Mutating a nanobody against a DUF2834 domain-containing protein

The target is a DUF2834 domain-containing protein from Actinomycetota, and the sequence used here may be a single domain of it. The site of interest combines the two ends of the chain, partly helix and partly loop, with a loop that lies between them in sequence.

Target sequence: MTQTISSHARKRRRTLWVMTVVGFFVPTAMFGKFFKDNGFGKDSWKKFGEQAAGNLPAAAILADAGLTANAFITWAAWDAHQNKIRGWWVVYPATFGVGICFGAPLYLLMREYKLGDAAFLPREAG

Starting nanobody sequence: EVQLAESGGGLVEPGGSLRLSCAASGRTDNILTLGWGRQAPGKQRELVATIDDDGDAAYVDSVKGRFTISRDNAKNTVYLQMNSLKPEDTAVYYCNAYYFDDGGDPVESWGQGTQVTVSS

Modelled complex:
């Protein structure tokens, strides 16, 4: 009778959309600012690398993000196979081109569209 | 739009069995998941069992081992076999379809419901 989704599913979808949009634009704007100020040559890429890993606090944040990206993508590959989430491979260019802060919510959004509330029921092998 | 028609509800003694049926009609080619939910008096409606287009089923813990969902893709019909019924299973049972609308957005349709009463 009703052609809407549950209020819980609607809230999850809205939250994931916000996270996906913010996760795309924030790092893109920050990278864009850096390269606008420094150009796009090899010296600028060298400078980017030196700043990102040039001191222990920066290196620690980079390592945290990288290890988290690896853990998430590993889980996403298994989850996508189990739940038949087609096109999940886009998480790789999303993560490595923009950041895990974009790739992760993007995958979760794809998963939410496929499963909705069924994502919260235990699966049995058919 | 997907239209859902339920049947099979009724009154049964504890320990008895019922089989619910739901025929889906209309635009059925974009259905992702068919299922059953229930609403007991004073409670919110909850999904009880789902089955996807590959036949993979999921159940809420309170009915696992007692209820079996199945699907006939040729008839676009979903069944819920309910065994070992308890008074706690008394509720209105609704057929559910999760599918993409014309705009590509996921939506749900619910049927009108069929009463299941388990009384001693």
């Amino acid at each position: 009778m009703t052609q809407t989704i549950s209020s819980h599913a609607r809230k999850r979808r809205r939250t994931l959309w916000v996270m996906t949009v913010v996760g795309f634009f924030v790092p893109t704007a920050m990278f864009g600012k850096f390269f606008k100020d420094n150009g796009f040559g090899k010296d600028s890429w060298k400078k980017f690398g030196e700043q990102a890993a040039g001191n222990l606090p920066a290196a620690a944040i980079l390592a945290d993000a990288g290890l988290t990206a690896n853990a998430f993508i590993t889980w996403a590959a298994w989850d996508a196979h189990q739940n038949k989430i087609r096109g999940w491979w886009v998480v790789y260019p999303a993560t490595f081109g923009v950041g895990i802060c974009f790739g992760a919510p993007l995958y979760l959004l794809m998963r939410e569209y496929k499963l909705g509330d069924a994502a919260f029921l235990p699966r049995e092998a058919g | 739009e997907v239209q859902l028609a339920e049947s099979g509800g009724g009154l049964v003694e504890p320990g008895g069995s019922l089989r619910l049926s739901c025929a889906a009609s209309g635009r059925t080619d974009n259905i992702l998941t068919l299922g059953w939910g229930r609403q007991a008096p004073g409670k919110q409606r909850e999904l009880v069992a789902t089955i996807d287009d590959d036949g993979d089923a999921a159940y809420v813990d309170s009915v696992k081992g007692r209820f079996t969902i199945s699907r006939d893709n040729a008839k676009n019909t979903v069944y819920l076999q309910m065994n070992s019924l308890k008074p706690e299973d008394t509720a209105v049972y609704y057929c559910n379809a999760y599918y993409f609308d014309d705009g590509g957005d996921p939506v749900e349709s619910w049927g009108q419901g069929t009463q299941v009463t388990v009384s001693s």

All structures and changes in binding described here are computed, by a model that judges predicted interfaces, and none is measured. Residues are numbered sequentially along each chain, without an antibody numbering scheme. Mutations are always in the binder, whose variable loops are CDR1, CDR2 and CDR3.

Each mutant is built on and compared with the baseline, the best design so far. At first this is the starting nanobody, which the model cannot place on the target with confidence.

What happens when A57K puts a positive charge in CDR2 and V107E puts a negative one in CDR3? The mutant ranks lower, and the starting design remains the baseline. Two nonpolar side chains become longer and charged, but neither design has a dependable position on the target, so contacts cannot explain the drop.

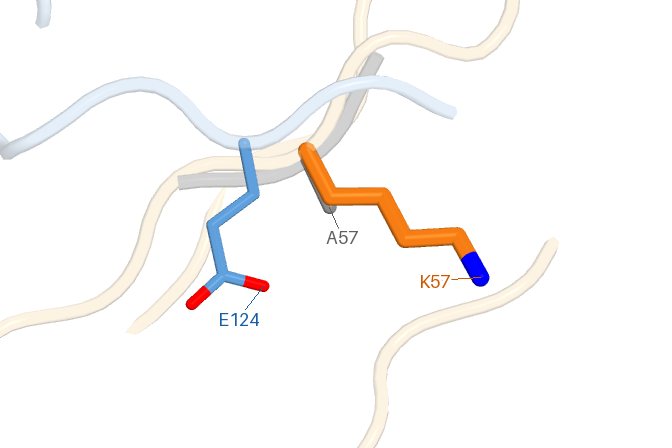
A57K is shown with target E124, with the old side chain in gray, the new one in orange and the target in blue. These views use one predicted model apiece and draw its polar contacts as dashes; the text counts only contacts that most of the models share.

How does the binder fare with L32Y in CDR1 and V107G in CDR3? The pair is predicted to be harmful. Tyrosine offers an aromatic ring and a hydroxyl, while glycine removes a branched side chain and frees the backbone. The binder's placement stays uncertain, leaving the cause open.

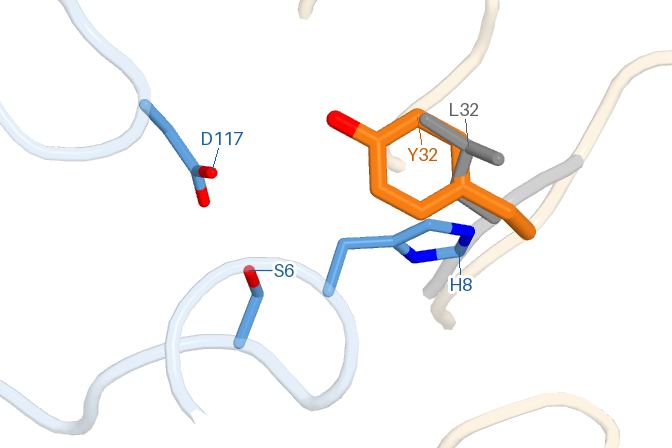
L32Y appears with target S6, H8 and D117, the old binder laid onto the new pose.

What about D56Q in CDR2 together with Y98T and V107L in CDR3? This combination ranks below the baseline. It gives up a negative charge and an aromatic ring and lengthens a hydrophobic side chain. Without a credible model of the complex, none of these can be tied to a contact.

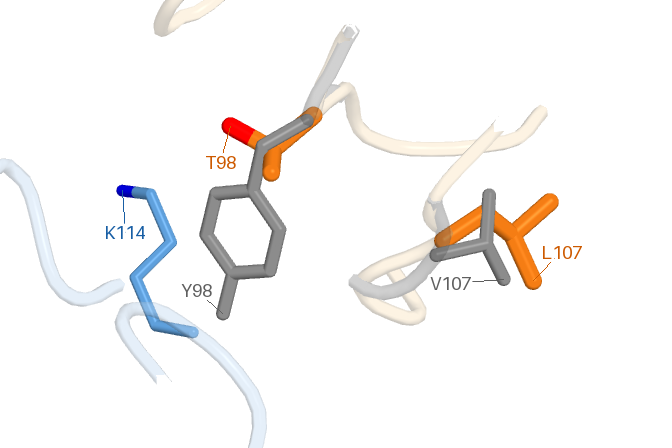
Y98T and V107L are drawn with target K114, the old binder overlaid on the new pose.

Suppose L32D, D54S and A57N are made together: what follows? The prediction is that they are damaging. In effect, a negative charge moves from CDR2 to CDR1 and the surface becomes more polar. Where that surface would meet the target remains unresolved.

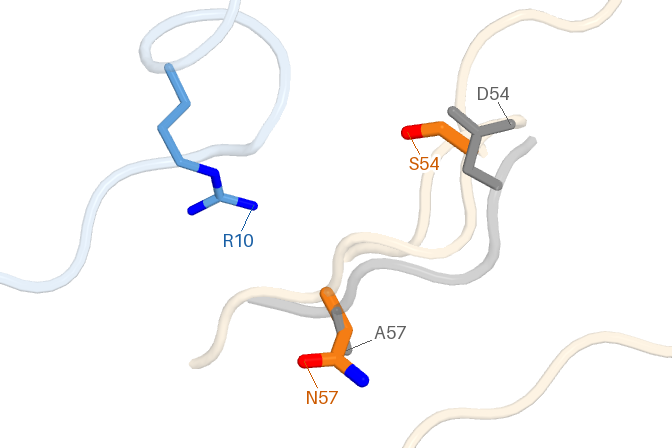
A57N and D54S are shown with target R10, the old binder superposed on the new pose.

Where does a mutant with L32V, D52T and P106S, one mutation in each loop, rank? It ranks lower. Valine shortens a hydrophobic side chain, threonine replaces an acid, and serine lifts proline's restraint on the backbone. No reliable arrangement of the two proteins emerges to show which matters.

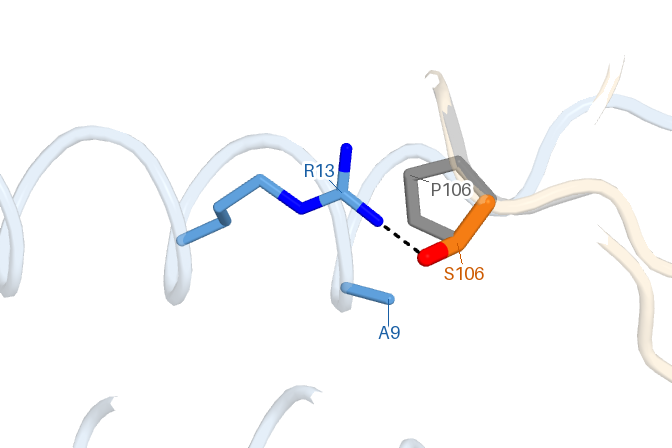
P106S appears with target A9 and R13, the old binder laid onto the new pose.

What if the CDR3 neighbors change together, as P106F and V107G? The model predicts harm. Losing a proline and gaining a glycine could make the loop more flexible and costlier to order, though that is an inference from general chemistry, with no trustworthy interface to support it.

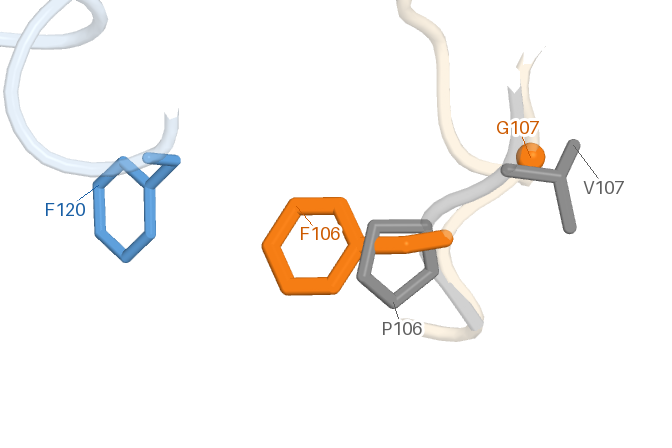
P106F and V107G are drawn with target F120, the old binder overlaid on the new pose.

How do A58E and Y59I in CDR2 work out alongside P106I in CDR3? Together they rank lower than the baseline. Position 58 grows from a methyl group to a charged side chain, and isoleucine replaces both tyrosine and proline. The model still cannot settle on a way for the proteins to meet.

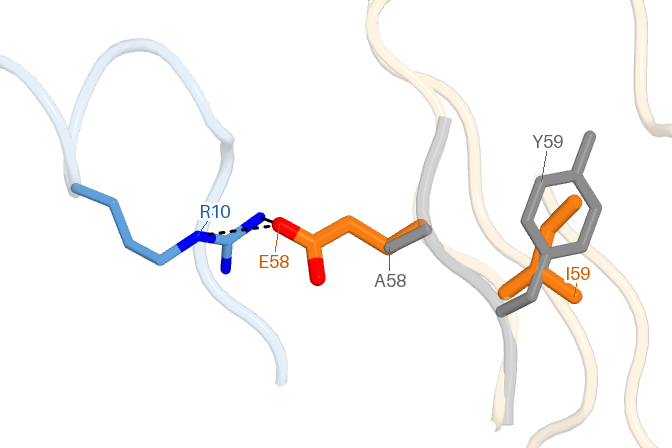
A58E and Y59I are shown with target R10, the old binder superposed on the new pose.

What comes of changing two CDR3 acids through D105F and E108D? This mutant is predicted to be damaging. The first mutation exchanges a charge for a hydrophobic ring, and the second keeps its charge on a side chain one carbon shorter. The predicted complex is too doubtful to explain the result.

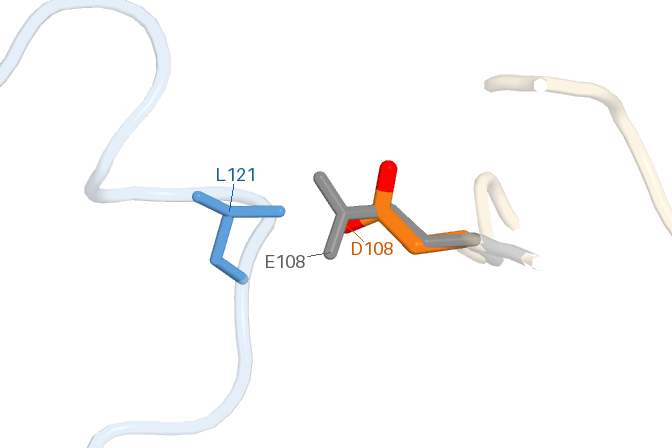
E108D appears with target L121, the old binder laid onto the new pose.

Which way does the ranking move with Y59E and E108H? It moves lower. The already acidic CDR2 gains another acid in place of an aromatic ring, while CDR3 trades one for a mostly neutral histidine. Neither new residue has a target partner that can be named with confidence.

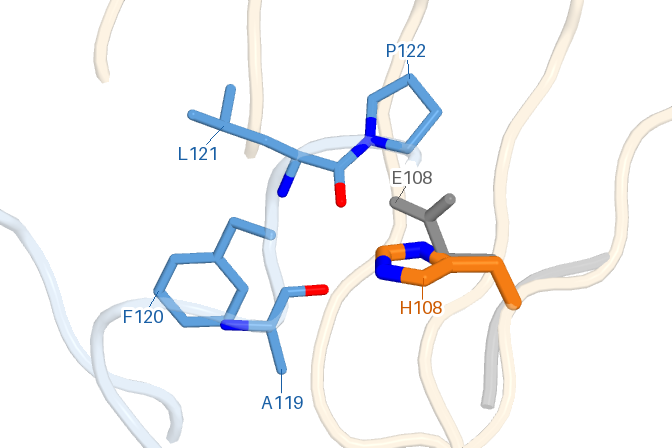
E108H is drawn with target A119, F120, L121 and P122, the old binder overlaid on the new pose.

What is the effect of D54S and D56Q in CDR2 with Y99P in CDR3? The set is predicted to be harmful. Two acids become neutral, and proline removes both an aromatic side chain and a backbone hydrogen bond donor. With the binder's orientation unknown, any of these might be responsible.

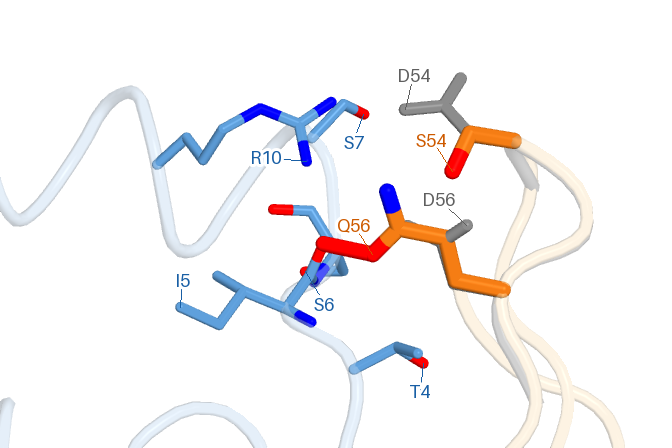
D56Q and D54S are shown with target T4, I5, S6, S7 and R10, the old binder superposed on the new pose.

And if D54S comes with D56E and F100L? That mutant also ranks lower. This time position 56 keeps its charge on a longer arm, and position 100 in CDR3 stays hydrophobic but loses its ring. Again there are no dependable contacts to interpret.

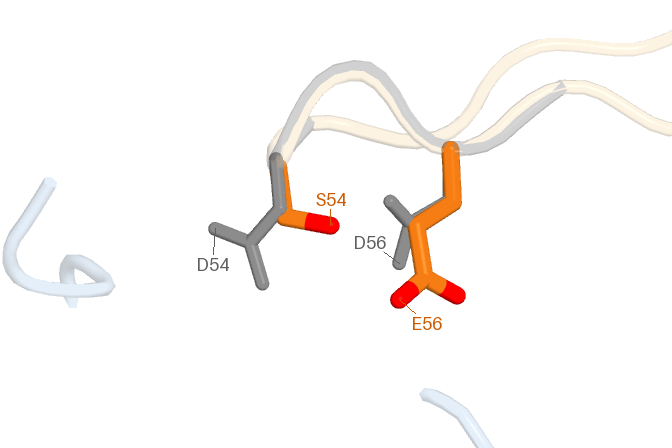
D56E and D54S are shown with no target residue close enough to draw.

How does the design respond to three arginines, from G55R, P106R and S109R? They are predicted to be damaging. They offset much of the negative charge in CDR2 and CDR3 and replace a glycine and a proline, residues that often shape turns. An uncertain placement gives no way to separate charge from shape.

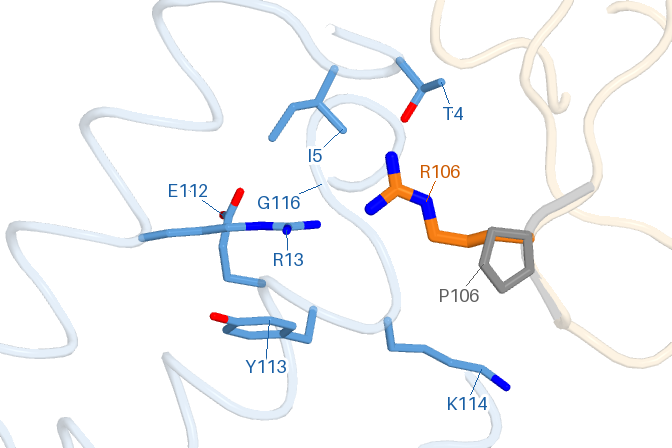
P106R appears with target T4, I5, R13, E112, Y113, K114 and G116, the old binder laid onto the new pose.

What do A58W, Y98W and E108D do in combination? They rank lower, so the baseline is still the starting nanobody. Tryptophan is a large jump in size from alanine and a smaller one from tyrosine, but the model offers no firm view of what either new ring touches.

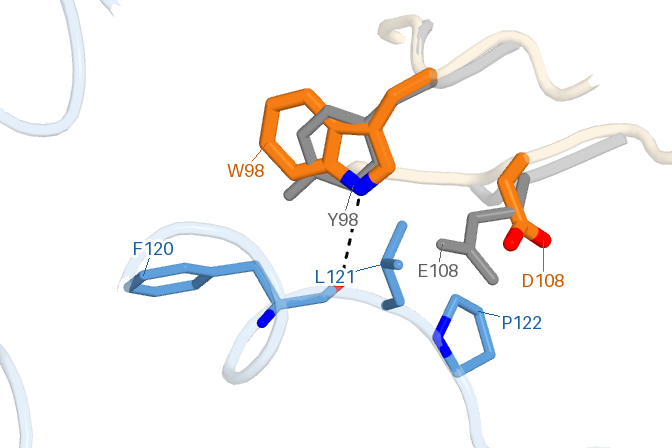
Y98W and E108D are drawn with target F120, L121 and P122, the old binder overlaid on the new pose.

What about pairing A58G with E108D? This mutant ranks far higher and becomes the baseline, carrying both mutations forward. Where the starting design has no reliable contacts, there is now an interface to read. Binder G58 only grazes target L121, P122 and R123. The backbone of binder D108 hydrogen bonds to the backbone of target T4, although its side chain lies near the like charge of target D117. Elsewhere, binder D52 and D56 form salt bridges with target K84, and binder Y98 rests against target L115 and G116.

One plausible reading is that having no side chain at position 58 lets CDR2 lie close along the target's C-terminal tail. That fits the lower ranks of the mutants with glutamate or tryptophan there. E108D also occurs in two lower-ranking mutants, so it does not guarantee a gain. Neither mutation is tested alone, and the credit belongs to the pair.

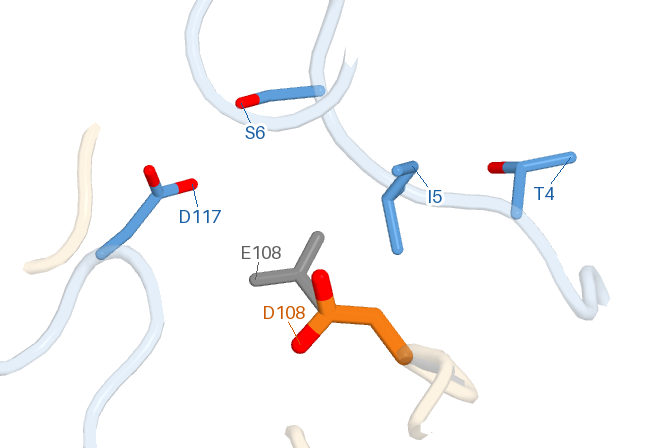
E108D is shown with target T4, I5, S6 and D117.

From this baseline, what follows from A57R, G58T and D108H? They are predicted to be severely damaging and are not kept. In the baseline, binder A57 and D108 make main-chain hydrogen bonds with target E124 and T4, respectively, engaging both ends of the target chain. The mutant can no longer be placed reliably. Such bonds need no particular side chain, so the cause may be indirect, perhaps crowding by the branched threonine, but the three mutations cannot be separated.

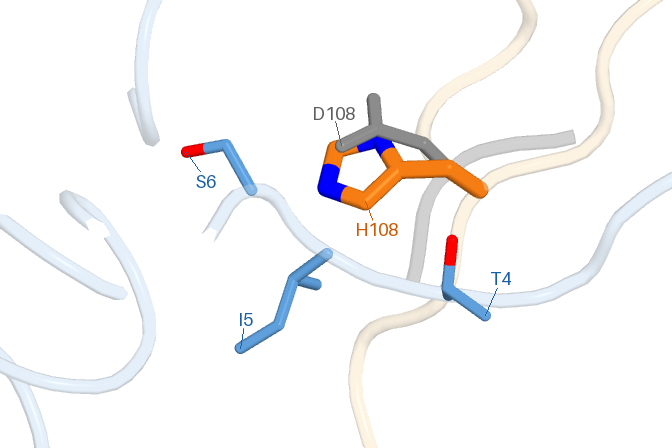
D108H appears with target T4, I5 and S6, the mutant laid onto the earlier design's pose.

How do D56P and G58M, both in CDR2, compare with the baseline? They rank far lower, and the baseline stands. Beforehand, binder D56 pairs with target K84 and binder G58 skims the tail. Afterward, no convincing complex remains. Proline cannot form that salt bridge and restricts the backbone, while methionine needs room that glycine does not. Either could account for the loss.

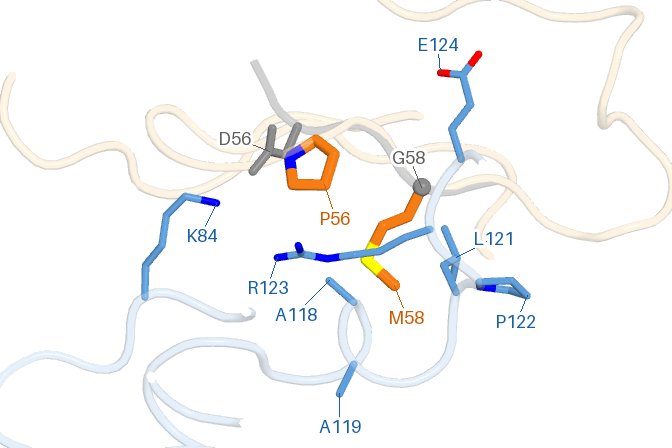
D56P and G58M are drawn with target K84, A118, A119 and L121 through E124, the mutant overlaid on the earlier design's pose.

What happens with D52L in CDR2 and Y98H in CDR3? The pair is predicted to be harmful and is left behind. Binder L52 packs against target N83, in place of the salt bridge from D52 to target K84. Binder Y98 hydrogen bonds to target R13 and to the backbone of target E112 and Y113, besides lying against L115 and G116. Of these, the smaller H98 keeps only the bond to the Y113 backbone and the packing with L115.

The effects spread to unchanged residues. Binder F100 gains packing against target Y113, but binder D56 loses its salt bridge to target K84, and binder D105 loses its hydrogen bond to target Y113. The new packing apparently fails to repay the lost polar contacts, though each mutation's share is unknown.

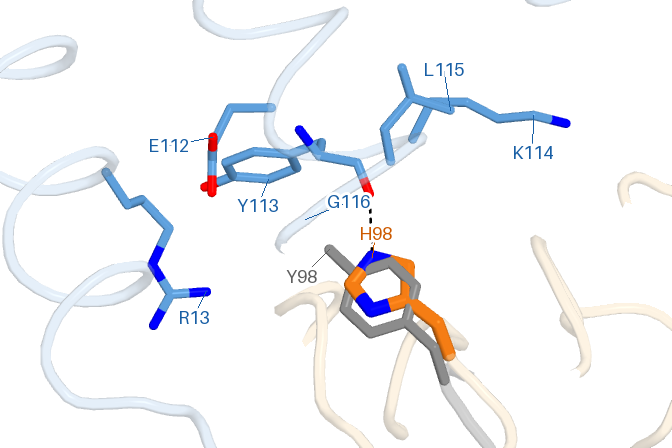
Y98H is shown with target R13 and E112 through G116.

What results from N30S and T33Y in CDR1 together with A57K in CDR2? The mutant ranks higher, and all three mutations enter the baseline. Position 30 makes no lasting contact with the target as either asparagine or serine. Binder T33 only brushes target A118, whereas Y33 packs against it. Binder K57 retains alanine's main-chain hydrogen bond with target E124, and binder Y99 and V107 both gain packing against target Q3.

A tyrosine ring covering the target's small alanine is a reasonable explanation, but no mutant isolates it. Lysine 57 shows no salt bridge with target E124 despite their opposite charges, and A57K also belongs to a lower-ranking mutant of the starting design, so its own contribution is unclear.

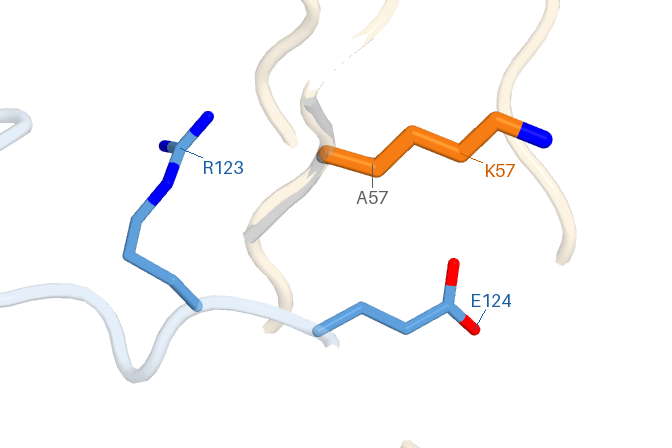
A57K appears with target R123 and E124.

This mutant is the best design overall. It carries N30S, T33Y, A57K, A58G and E108D and ranks far higher than the start, with an interface predicted at moderate confidence.

Final nanobody sequence: EVQLAESGGGLVEPGGSLRLSCAASGRTDSILYLGWGRQAPGKQRELVATIDDDGDKGYVDSVKGRFTISRDNAKNTVYLQMNSLKPEDTAVYYCNAYYFDDGGDPVDSWGQGTQVTVSS

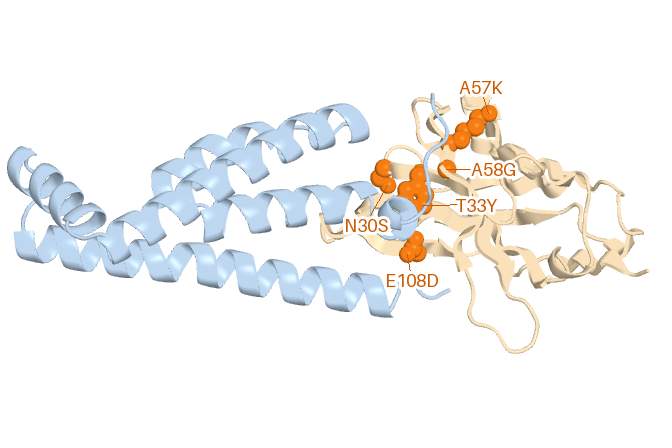
The whole final complex is shown with the target in pale blue, the binder in pale orange and the side chains that differ from the start as orange spheres.

What, then, does this target want from a binder? The predictions favor a CDR2 that meets target K84 with acids, as D52, D54 and D56 do, and then runs along the target's tail. There, binder K57 and Y59 form main-chain hydrogen bonds with target E124 and P122, respectively, and glycine is the favored residue between them. Binder T50 hydrogen bonds to target R123 and joins the hydrophobic framework residue L47 against target L121. In CDR1, the best design sets an aromatic ring, Y33, on target A118.

In CDR3, the predictions favor keeping tyrosine at 98, where it combines packing with hydrogen bonds to target R13 and the Y113 backbone. Binder D105 and P106 also engage target Y113. The target's N-terminal segment is met by aromatic Y99 at Q3, hydrophobic V107 at Q3 and I5, and the backbone of D108 at T4. That last acid remains near target D117, so its charge is no clear asset.

The changes to avoid, as far as these combined mutations show, are larger side chains at binder position 58, removal of the acids facing target K84, and replacement of binder Y59, Y98, P106 or V107. Every mutant carrying one of them ranks lower, although many lack a reliable predicted interface and none tests the change alone.